# Mutations at the interface of a nanobody and a rubrerythrin-domain protein

The target is a rubrerythrin diiron-binding domain-containing protein from Peptoclostridium, possibly one domain of it: MNLYEWLQTAIGNEEGAAEVYERIAQKSAPDIASIARVFKAEELSHAERISVIVNGIKESDLALSTDMPNEAAIKTKNERLSDDELNFMNRKELFLFALKGEKESIELYSELEKLFGKGSKERELFGKLAAEEKNHMFFVLQQLHEL

The starting binder is a nanobody (VHH): QVQLQESGGGLVQAGGSLRLSCAASGNLSSLRRVGWYRQAPGKERELVASIGRAGIAIYADSVKGRFTISRDNAKNTVYLQMNSLKPEDTAVYYCAALEPVGYGFFIYTLGEYDYWGQGTQVTVSS

Predicted structure:
């Protein structure tokens, strides 16, 4: 996949993560629900910030191509979950699902960061996104340990 | 299952406008991303525009500033407003939709949308 395709994948991932955190919020006590909805908003903000990059890329800049280092995670991409299937997940299942997604997002943003030169705005952005996803992952791990 | 039906294609002069519509037979609001692809003769199918549930839109470089995608979940319809049309916009335009979060984390190929319309021809004469 080229850079354009990877960035669109990232947007789809963030939109999916936002849906998962909303379901976590719906099944959680108020303090946890509030945090989950903050994370939902952060995931949508990630998608919007990446969309600005995608919409700013010229076709000539699409000469960059990347091979993602974790192709084993890609092999599960054909699993489809409907809204109904997500609604049937319990809290533990939702947190495990979120954990898997956060790990993959961290890896994706770390690879995207490497595609841009030091000091570039894009490299700084992807570094920040990876850090924000790590904060999400730590929260999710804490919740799973407390179950 | 979702069925998609495009309409609004046709012949138009360069500089003109068209609005494509894509009627969905299922619940459009449950689809993670919906969009428009196009295929010119002898070329591969390419993304024109797509829009997610939260309204985040993506455009191909060649159409930015000229085309606008929108999603009306209440009418189960996706629109592509095409302005300032050029002869190079001549293609068959396909509506496409992606199922709700499968694991959104695992979708790495844009051309692997779950549902496709039959296409509508857009021809822009010089």
């Amino acid at each position: 996949m080229n850079l354009y395709e990877w960035l669109q994948t990232a947007i789809g991932n963030e939109e999916g993560a936002a849906e998962v955190y909303e379901r976590i919020a719906q099944k959680s006590a108020p303090d946890i629900a509030s945090i989950a909805r903050v994370f939902k908003a952060e995931e949508l903000s990630h998608a919007e910030r990446i969309s600005v990059i995608v919409n700013g890329i010229k076709e000539s800049d699409l000469a960059l191509s990347t091979d993602m280092p974790n192709e084993a995670a890609i092999k599960t991409k054909n699993e489809r979950l409907s809204d109904d299937e997500l609604n049937f997940m319990n809290r533990k299942e939702l947190f495990l699902f979120a954990l898997k997604g956060e790990k993959e997002s961290i890896e994706l943003y770390s690879e995207l960061e490497k595609l841009f030169g030091k000091g570039s705005k894009e490299r700084e952005l992807f570094g920040k996104l990876a850090a924000e996803e790590k904060n999400h992952m730590f929260f999710v791990l804490q919740q799973l340990h407390e179950l | 299952q979702v069925q998609l039906q495009e309409s609004g294609g046709g012949l138009v002069q360069a500089g003109g406008s068209l609005r494509l519509s894509c009627a969905a037979s299922g619940n459009l609001s449950s689809l993670r991303r919906v969009g428009w692809y196009r295929q010119a003769p002898g070329k591969e199918r390419e993304l024109v525009a797509s829009i997610g549930r939260a309204g985040i839109a993506i455009y191909a470089d060649s159409v930015k500033g000229r085309f606008t995608i929108s999603r009306d979940n209440a009418k189960n319809t996706v629109y592509l407003q095409m302005n300032s049309l050029k002869p190079e916009d001549t293609a068959v335009y396909y509506c496409a939709a992606l199922e709700p979060v499968g694991y959104g984390f695992f979708i790495y190929t844009l051309g692997e949308y779950d549902y496709w319309g039959q296409g509508t021809q857009v021809t822009v004469s010089s």

The site is mostly helical. The nanobody's CDR2 meets target residues including Gln8, Ile11, Glu19, Leu44 and Asn55, while CDR1 reaches Glu15. CDR3 lies across the target's N-terminal helix, the loop around Arg80 and Leu81, and a patch at Phe97 and Gly101. Numbering is sequential along each chain and follows no antibody scheme.

All structures and binding effects described here are computational predictions, not measurements. Each design is made from and compared with the parent sequence, meaning the best one so far.

## CDR2 and the neighbouring loops

The first design, G52D+Y108K, alters two binder residues that only graze the target, Gly52 at Glu15 and Tyr108 at Thr9. Relative to the parent sequence, it is likely to be highly detrimental to binding. No reliable complex emerges. An aspartate beside target Glu15 could cause crowding and repulsion, but either mutation may be responsible.

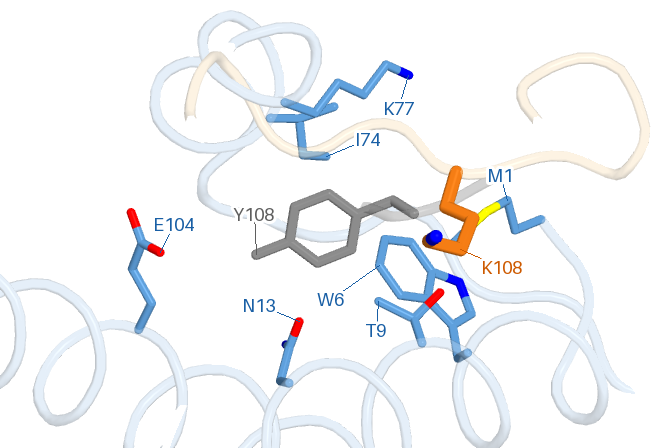
Y108K laid onto the parent pose near target Trp6, Thr9 and Asn13, with the old side chain gray, the new one orange and target residues blue. In every panel, a dashed line is a polar contact in that particular model; the discussion ignores those that don't recur across predictions.

In I56N+Y59V+V101D, the original Ile56 rests on target Ala47 and Glu48, and the Tyr59 backbone hydrogen-bonds to target Tyr4 and Asn55. Val101 contacts target Gly16, Glu19 and Leu86 and pairs backbones with Leu81. Introduced into the parent sequence, the mutations produce a large predicted loss in binding. The binder cannot be placed with confidence. Burying a carboxylate beside target Glu19 is one plausible cost.

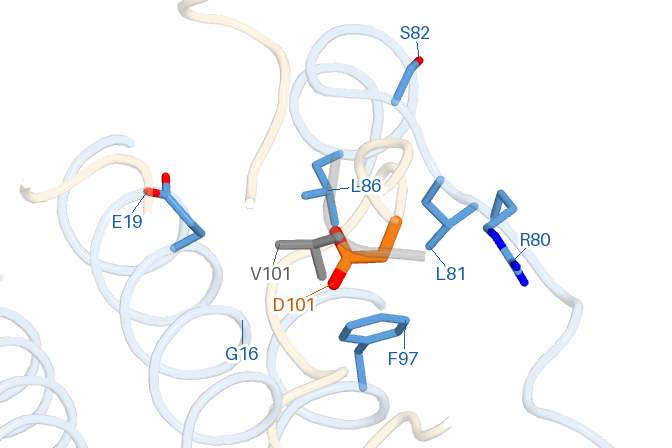
V101D laid onto the parent pose among target Gly16, Glu19, Leu81 and Leu86.

R33K+G102P replaces Arg33, which forms a salt bridge with target Glu15, and Gly102, which skims target residues 79–81 and Phe97. Against the parent sequence, predicted binding is much weaker. There is no dependable pose to inspect, though lysine has less reach than arginine and proline may restrict the CDR3 backbone.

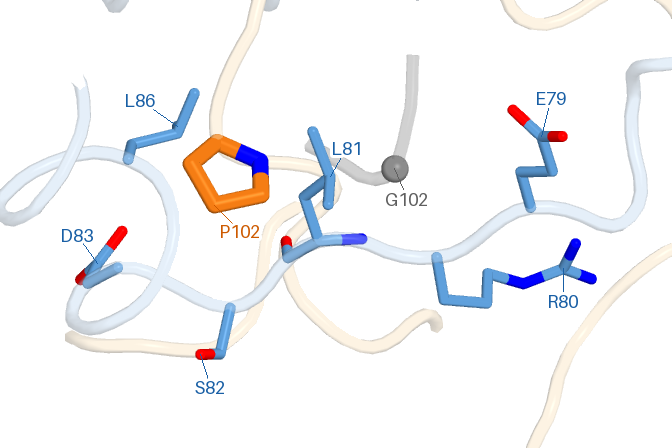
G102P laid onto the parent pose beside target Glu79, Arg80 and Leu81.

I56T puts a small polar side chain where isoleucine lies against target Ala47 and Glu48. When it is introduced, modelled binding is essentially unchanged. Thr56 hydrogen-bonds to target Glu48, and binder Asp61 gains contact with target Glu59. The new bond may roughly repay the lost packing.

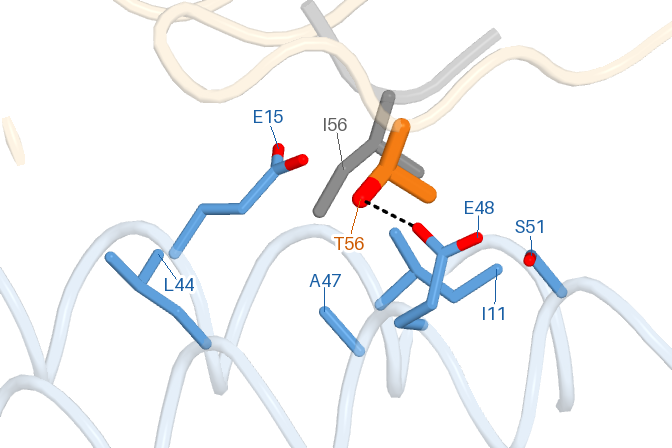
I56T beside target Ala47, Glu48 and Ser51.

## CDR3 and the target's N-terminal helix

F105I+T109V removes Phe105, which contacts target Asn13, Gly101 and Glu104 and bonds to Asn13 through its backbone, and Thr109, which has no steady partner. Should both mutations be made, recognition is expected to continue about unaltered. Ile105 only brushes target Trp6, Thr9 and Thr76, while Val109 meets Met1 and Glu5. Either the ring is dispensable or the valine compensates.

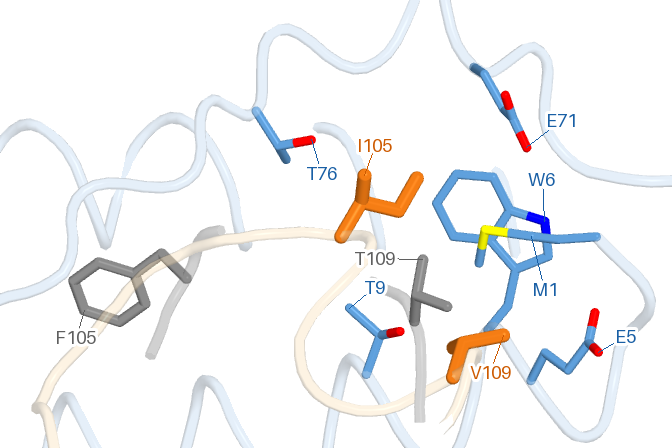
F105I+T109V near target Met1, Glu5, Trp6 and Thr9, with the parent laid onto the new pose.

R33N+P100H+G102Y changes the arginine paired with target Glu15, the proline against target Ser82 and the glycine skimming that same loop. The combination is likely neutral for binding. Asn33 hardly reaches Glu15, but His100 lies along target residues 80–82, Tyr102 meets target Arg80, and binder Arg32 forms a salt bridge with target Glu19. These gains may offset the lost bridge.

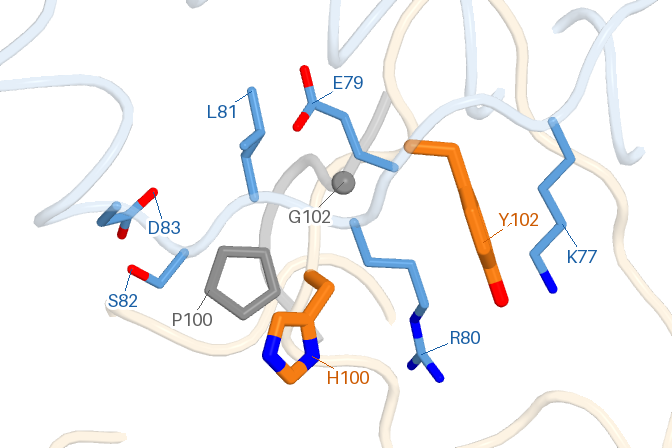
P100H+G102Y along target Arg80, Leu81 and Ser82.

Y59E+I107D places acids at two positions that bond through their backbones, Tyr59 to target Tyr4 and Asn55, and Ile107 to target Thr9. In the parent sequence, the pair produces a large computed loss in binding, with no convincing pose. Added negative charge probably suits this glutamate-rich surface poorly, and the lost side chains may also have supported the binder's conformation.

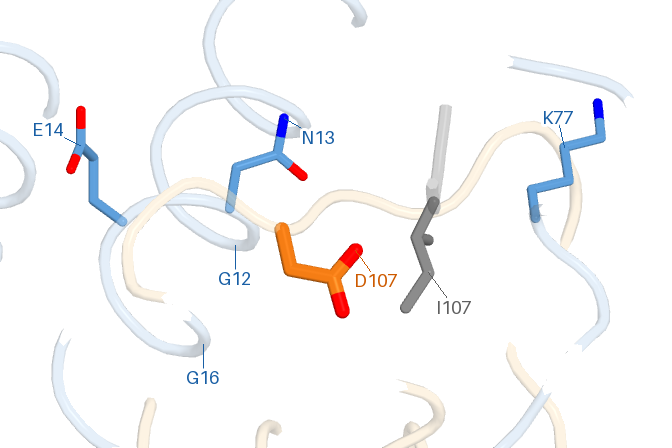
I107D laid onto the parent pose near target Gly12, Asn13 and Glu14.

V101I+F105I enlarges the valine that faces target Gly16, Glu19 and Leu86 and removes the ring from target Asn13, Gly101 and Glu104. Predicted binding is stronger than the parent's, and this design becomes the parent sequence. Ile101 keeps the backbone bond to target Leu81 and packs against Gly16, Glu19 and Leu81, while Ile105 moves to target Met1. Because F105I brings no gain alongside T109V, fuller packing at binder position 101 is the likelier cause, although no design isolates it.

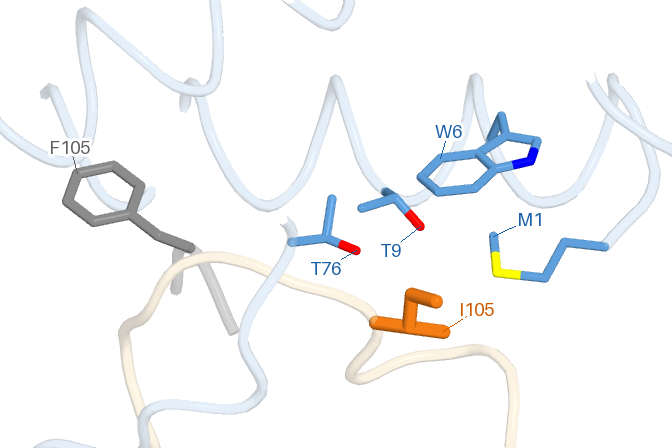
F105I near target Met1, Trp6 and Thr9, with the preceding parent laid onto the new pose.

In R53H+Y108N, the outgoing Arg53 forms salt bridges with target Glu19 and Asp83 but sits near target Arg23, and Tyr108 now rests on target Thr9. When the pair is introduced, predicted binding is left essentially unchanged. His53 has no lasting contact, and Asn108 only grazes target Gln8 and Thr9. Binder Arg32 gains target Gly12, the binder's Gly104 backbone bonds to target Glu104, and Tyr59 loses its bond to target Tyr4. Relief of repulsion from Arg23 may help balance the missing bridges.

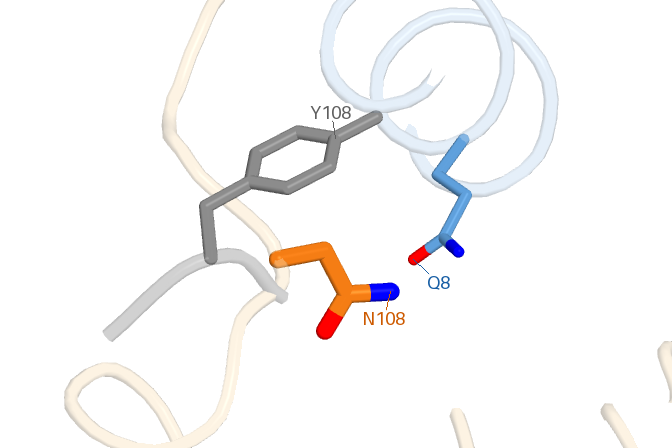
Y108N near target Gln8, with the parent laid onto the new pose.

R33K alone keeps the positive charge that pairs with target Glu15. Should it be made, recognition is predicted to deteriorate. Lys33 makes no steady contact, and a new contact between binder Ile105 and target Glu104 does not make up the difference. The bridge appears to need arginine's length and broad guanidinium group.

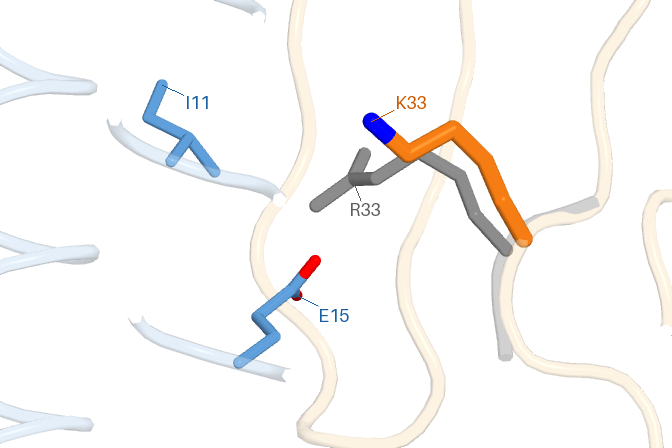
R33K near target Ile11 and Glu15.

## CDR3 at the target's Phe97 patch and Arg80 loop

P100G+Y103F+G104L alters Pro100, now against target Arg80, and Tyr103, which contacts target Phe97 and Gly101 and pairs backbones with Glu79. It also replaces Gly104, whose backbone bonds to target Asn13. The set is likely beneficial for binding and is carried forward.

Phe103 now fits among target Asn13, Gly16, Ala17, Phe97 and Gly101. Leu104 keeps the backbone bond and adds target Ile74, Thr76 and Glu104. Gly100 makes little contact, but binder Leu98, Glu99 and Ile105 all engage target Arg80. Losing the hydroxyl may let the ring settle into a largely nonpolar patch, with leucine adding buried surface and glycine freeing the loop, but their shares cannot be separated.

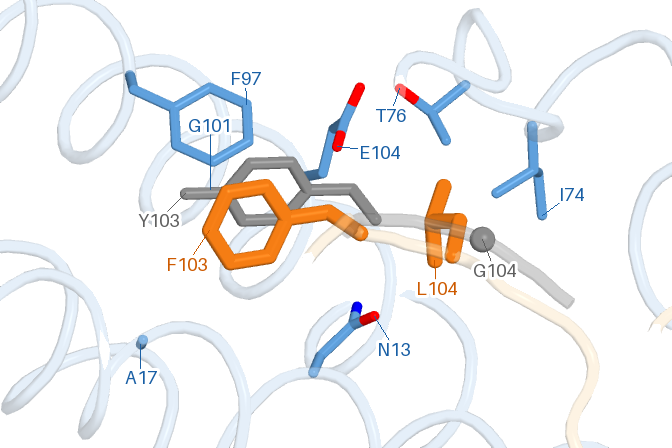
Y103F+G104L among target Asn13, Ala17, Ile74, Phe97 and Glu104.

G102V+F106L changes Gly102, in light contact with target Glu79, Arg80 and Phe97, and Phe106, which covers target Met1, Trp6 and Thr9. Introduced into the parent sequence, it produces a predicted loss in binding. Val102 meets target Arg80, but Leu106 scarcely touches the surface. Binder Leu98 and Glu99 lose their Arg80 interactions, and Phe103 loses target Asn13. Valine may displace the loop, while leucine may cover too little.

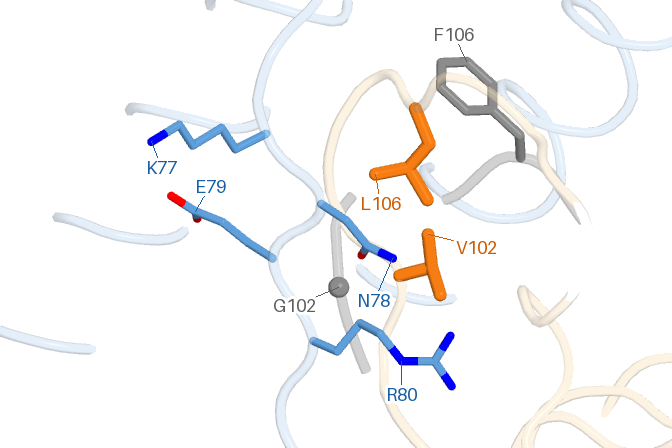
G102V+F106L with target Lys77 through Arg80, the parent laid onto the new pose.

G111E adds an acidic side chain at a CDR3 position with no steady target contact. Compared with the parent sequence, computed binding is stronger, and the mutation is retained. Glu111 also has no steady partner, and binder Phe106 loses target Trp6, so the contacts do not explain the gain. Replacing glycine might stabilize the loop.

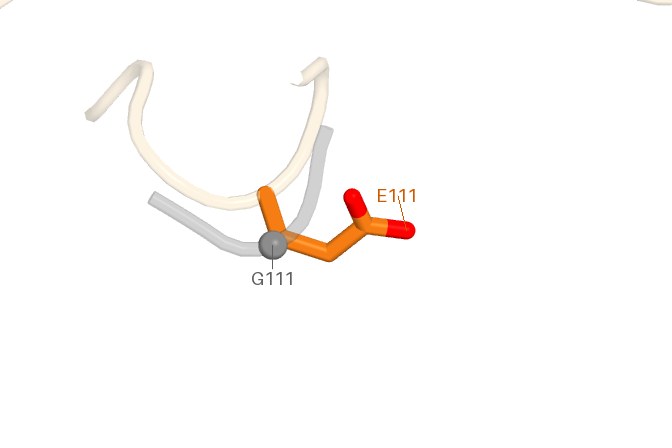
G111E, with no target residue close enough to be drawn.

## Aromatic residues around the target's N-terminus

In R32H+Y59T+F106Y, the original Arg32 grazes target Gly12 and Gly16, the Tyr59 backbone bonds to target Tyr4 and Asn55, and Phe106 spans target Met1, Thr9, Ile74 and Lys75. When these mutations are introduced, modelled binding is weakened. His32 gains a hydrogen bond to target Asp83, but Thr59 keeps only the Asn55 bond, Tyr106 keeps only Met1, and binder Tyr108 loses target Glu5. The added hydroxyl at position 106 may fit poorly, though the loss could be shared.

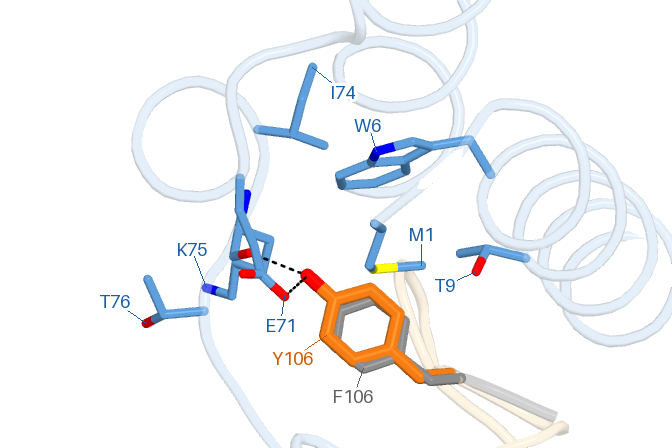
F106Y near target Met1, Thr9, Ile74 and Lys75.

I58Q+Y108W+D114Y replaces Ile58, against target Gln8 and Ile11; Tyr108, against target Glu5 and Gln8; and Asp114, which forms a salt bridge with target Arg80. With all three made, recognition is expected to deteriorate sharply. Gln58 keeps the same neighbours, but Trp108 and Tyr114 have no stable contacts, and binder Tyr59 loses its bond to target Asn55. A substitute bridge from binder Glu112 to Arg80 apparently cannot cover these losses.

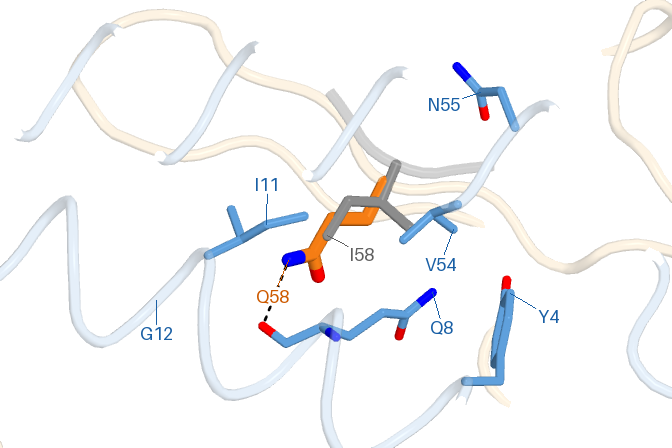
I58Q near target Tyr4, Gln8, Ile11 and Asn55.

E99D+Y108L shortens Glu99, whose backbone bonds to target Arg80, and removes the ring lying on target Glu5 and Gln8. Relative to the parent sequence, it is likely to be strongly detrimental. Asp99 loses the bond, and Leu108 retains only Gln8. These modest contact changes do not fully explain so large an effect, which may involve the shape of CDR3.

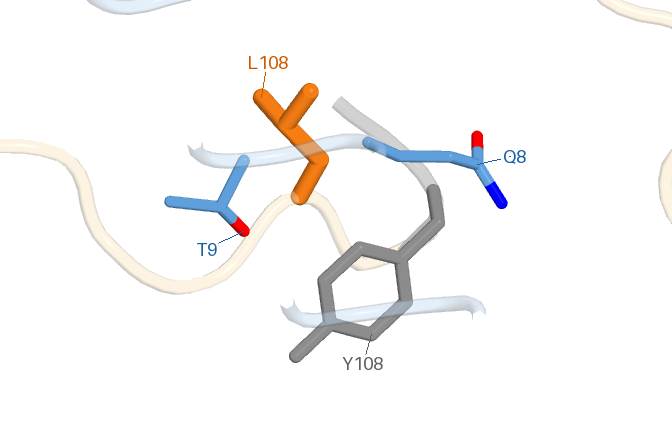
Y108L near target Gln8 and Thr9, with the parent laid onto the new pose.

I56M+F106W+D114Y changes Ile56 on target Ala47, Phe106 among target Met1, Thr9, Ile74 and Lys75, and the aspartate paired with target Arg80. Introduced together, the mutations produce a large predicted loss, and no trustworthy pose results. Tryptophan may be too bulky here, and tyrosine cannot form the salt bridge.

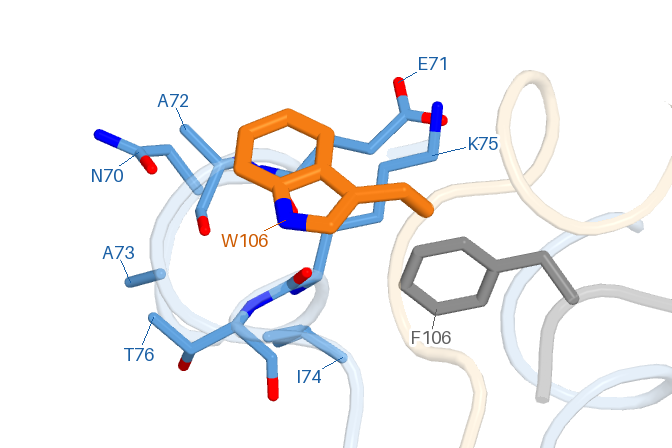
F106W laid onto the parent pose near target Glu71, Ile74 and Lys75.

G102R+I105V+Y108V alters Gly102, which skims target Gly12, Gly16, Glu79 and Phe97; Ile105, on target Arg80; and Tyr108, on target Glu5 and Gln8. Against the parent sequence, predicted binding is far weaker. Arg102 meets target Asn78 and Arg80, bringing two positive charges together. The Val105 backbone bonds to target Asn13, and Val108 keeps only Glu5. Binder Glu99 loses its bond to Arg80, and Phe103 loses target Gly16. Repulsion and reduced packing probably both contribute.

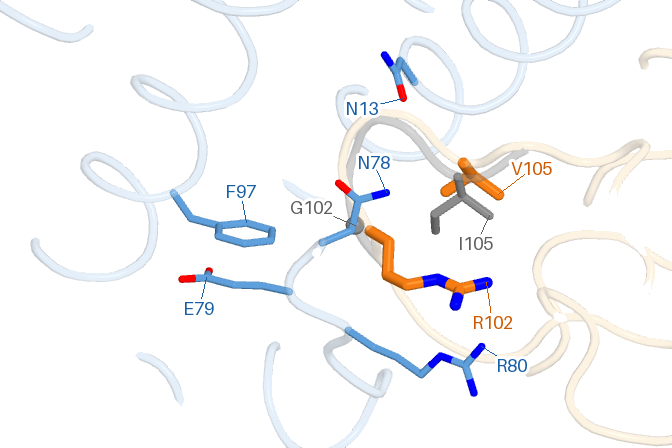
G102R+I105V near target Asn13, Asn78 and Arg80.

## The whole interface

The best design carries P100G+V101I+Y103F+G104L+F105I+G111E, all in CDR3, and is predicted to bind far better than the starting nanobody, with a confidently modelled interface.

Its sequence is: QVQLQESGGGLVQAGGSLRLSCAASGNLSSLRRVGWYRQAPGKERELVASIGRAGIAIYADSVKGRFTISRDNAKNTVYLQMNSLKPEDTAVYYCAALEGIGFLIFIYTLEEYDYWGQGTQVTVSS

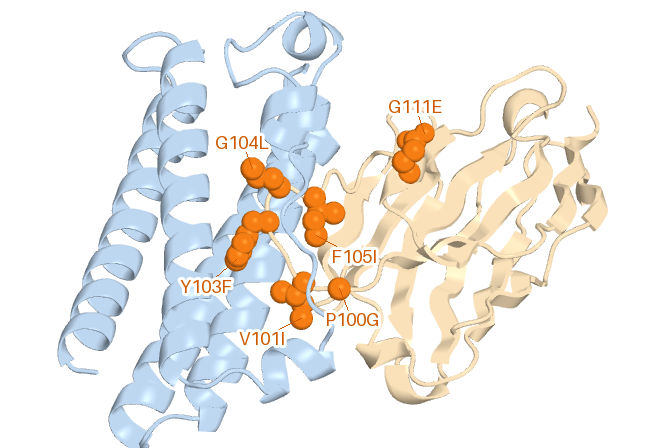
The whole final complex, with the target pale blue, the binder pale orange and side chains that differ from the start as orange spheres.

The predictions favor a hydrophobic CDR3 held by backbone hydrogen bonds to target Asn13, Arg80 and Leu81. Binder Ile101 covers target Gly16 and Leu86, Phe103 lies between target Ala17 and Phe97, and Leu104 reaches target Ile74. Phe106, Ile107 and Tyr108 extend along the target's N-terminal end, where Ile58 also packs. Around this core, the favored charges complement the target's: Arg33 for Glu15 and Asp114 for Arg80. Glutamate is preferred to glycine at binder position 111 despite making no steady contact, whereas Thr56 and, in one combination, His53 make little difference.

The predictions disfavor lysine at binder position 33. Other warnings come from combined mutations and are less certain: acids at binder positions 52, 59, 101 or 107, and replacement of Tyr59, Phe106 or Asp114. Glycine is the safest choice at 102, where proline, valine and arginine accompany losses, although tyrosine is tolerated in the starting background. Likewise, asparagine is tolerated at 108 in an earlier parent, but once Tyr108 rests on target Glu5 and Gln8, the predictions favor keeping it.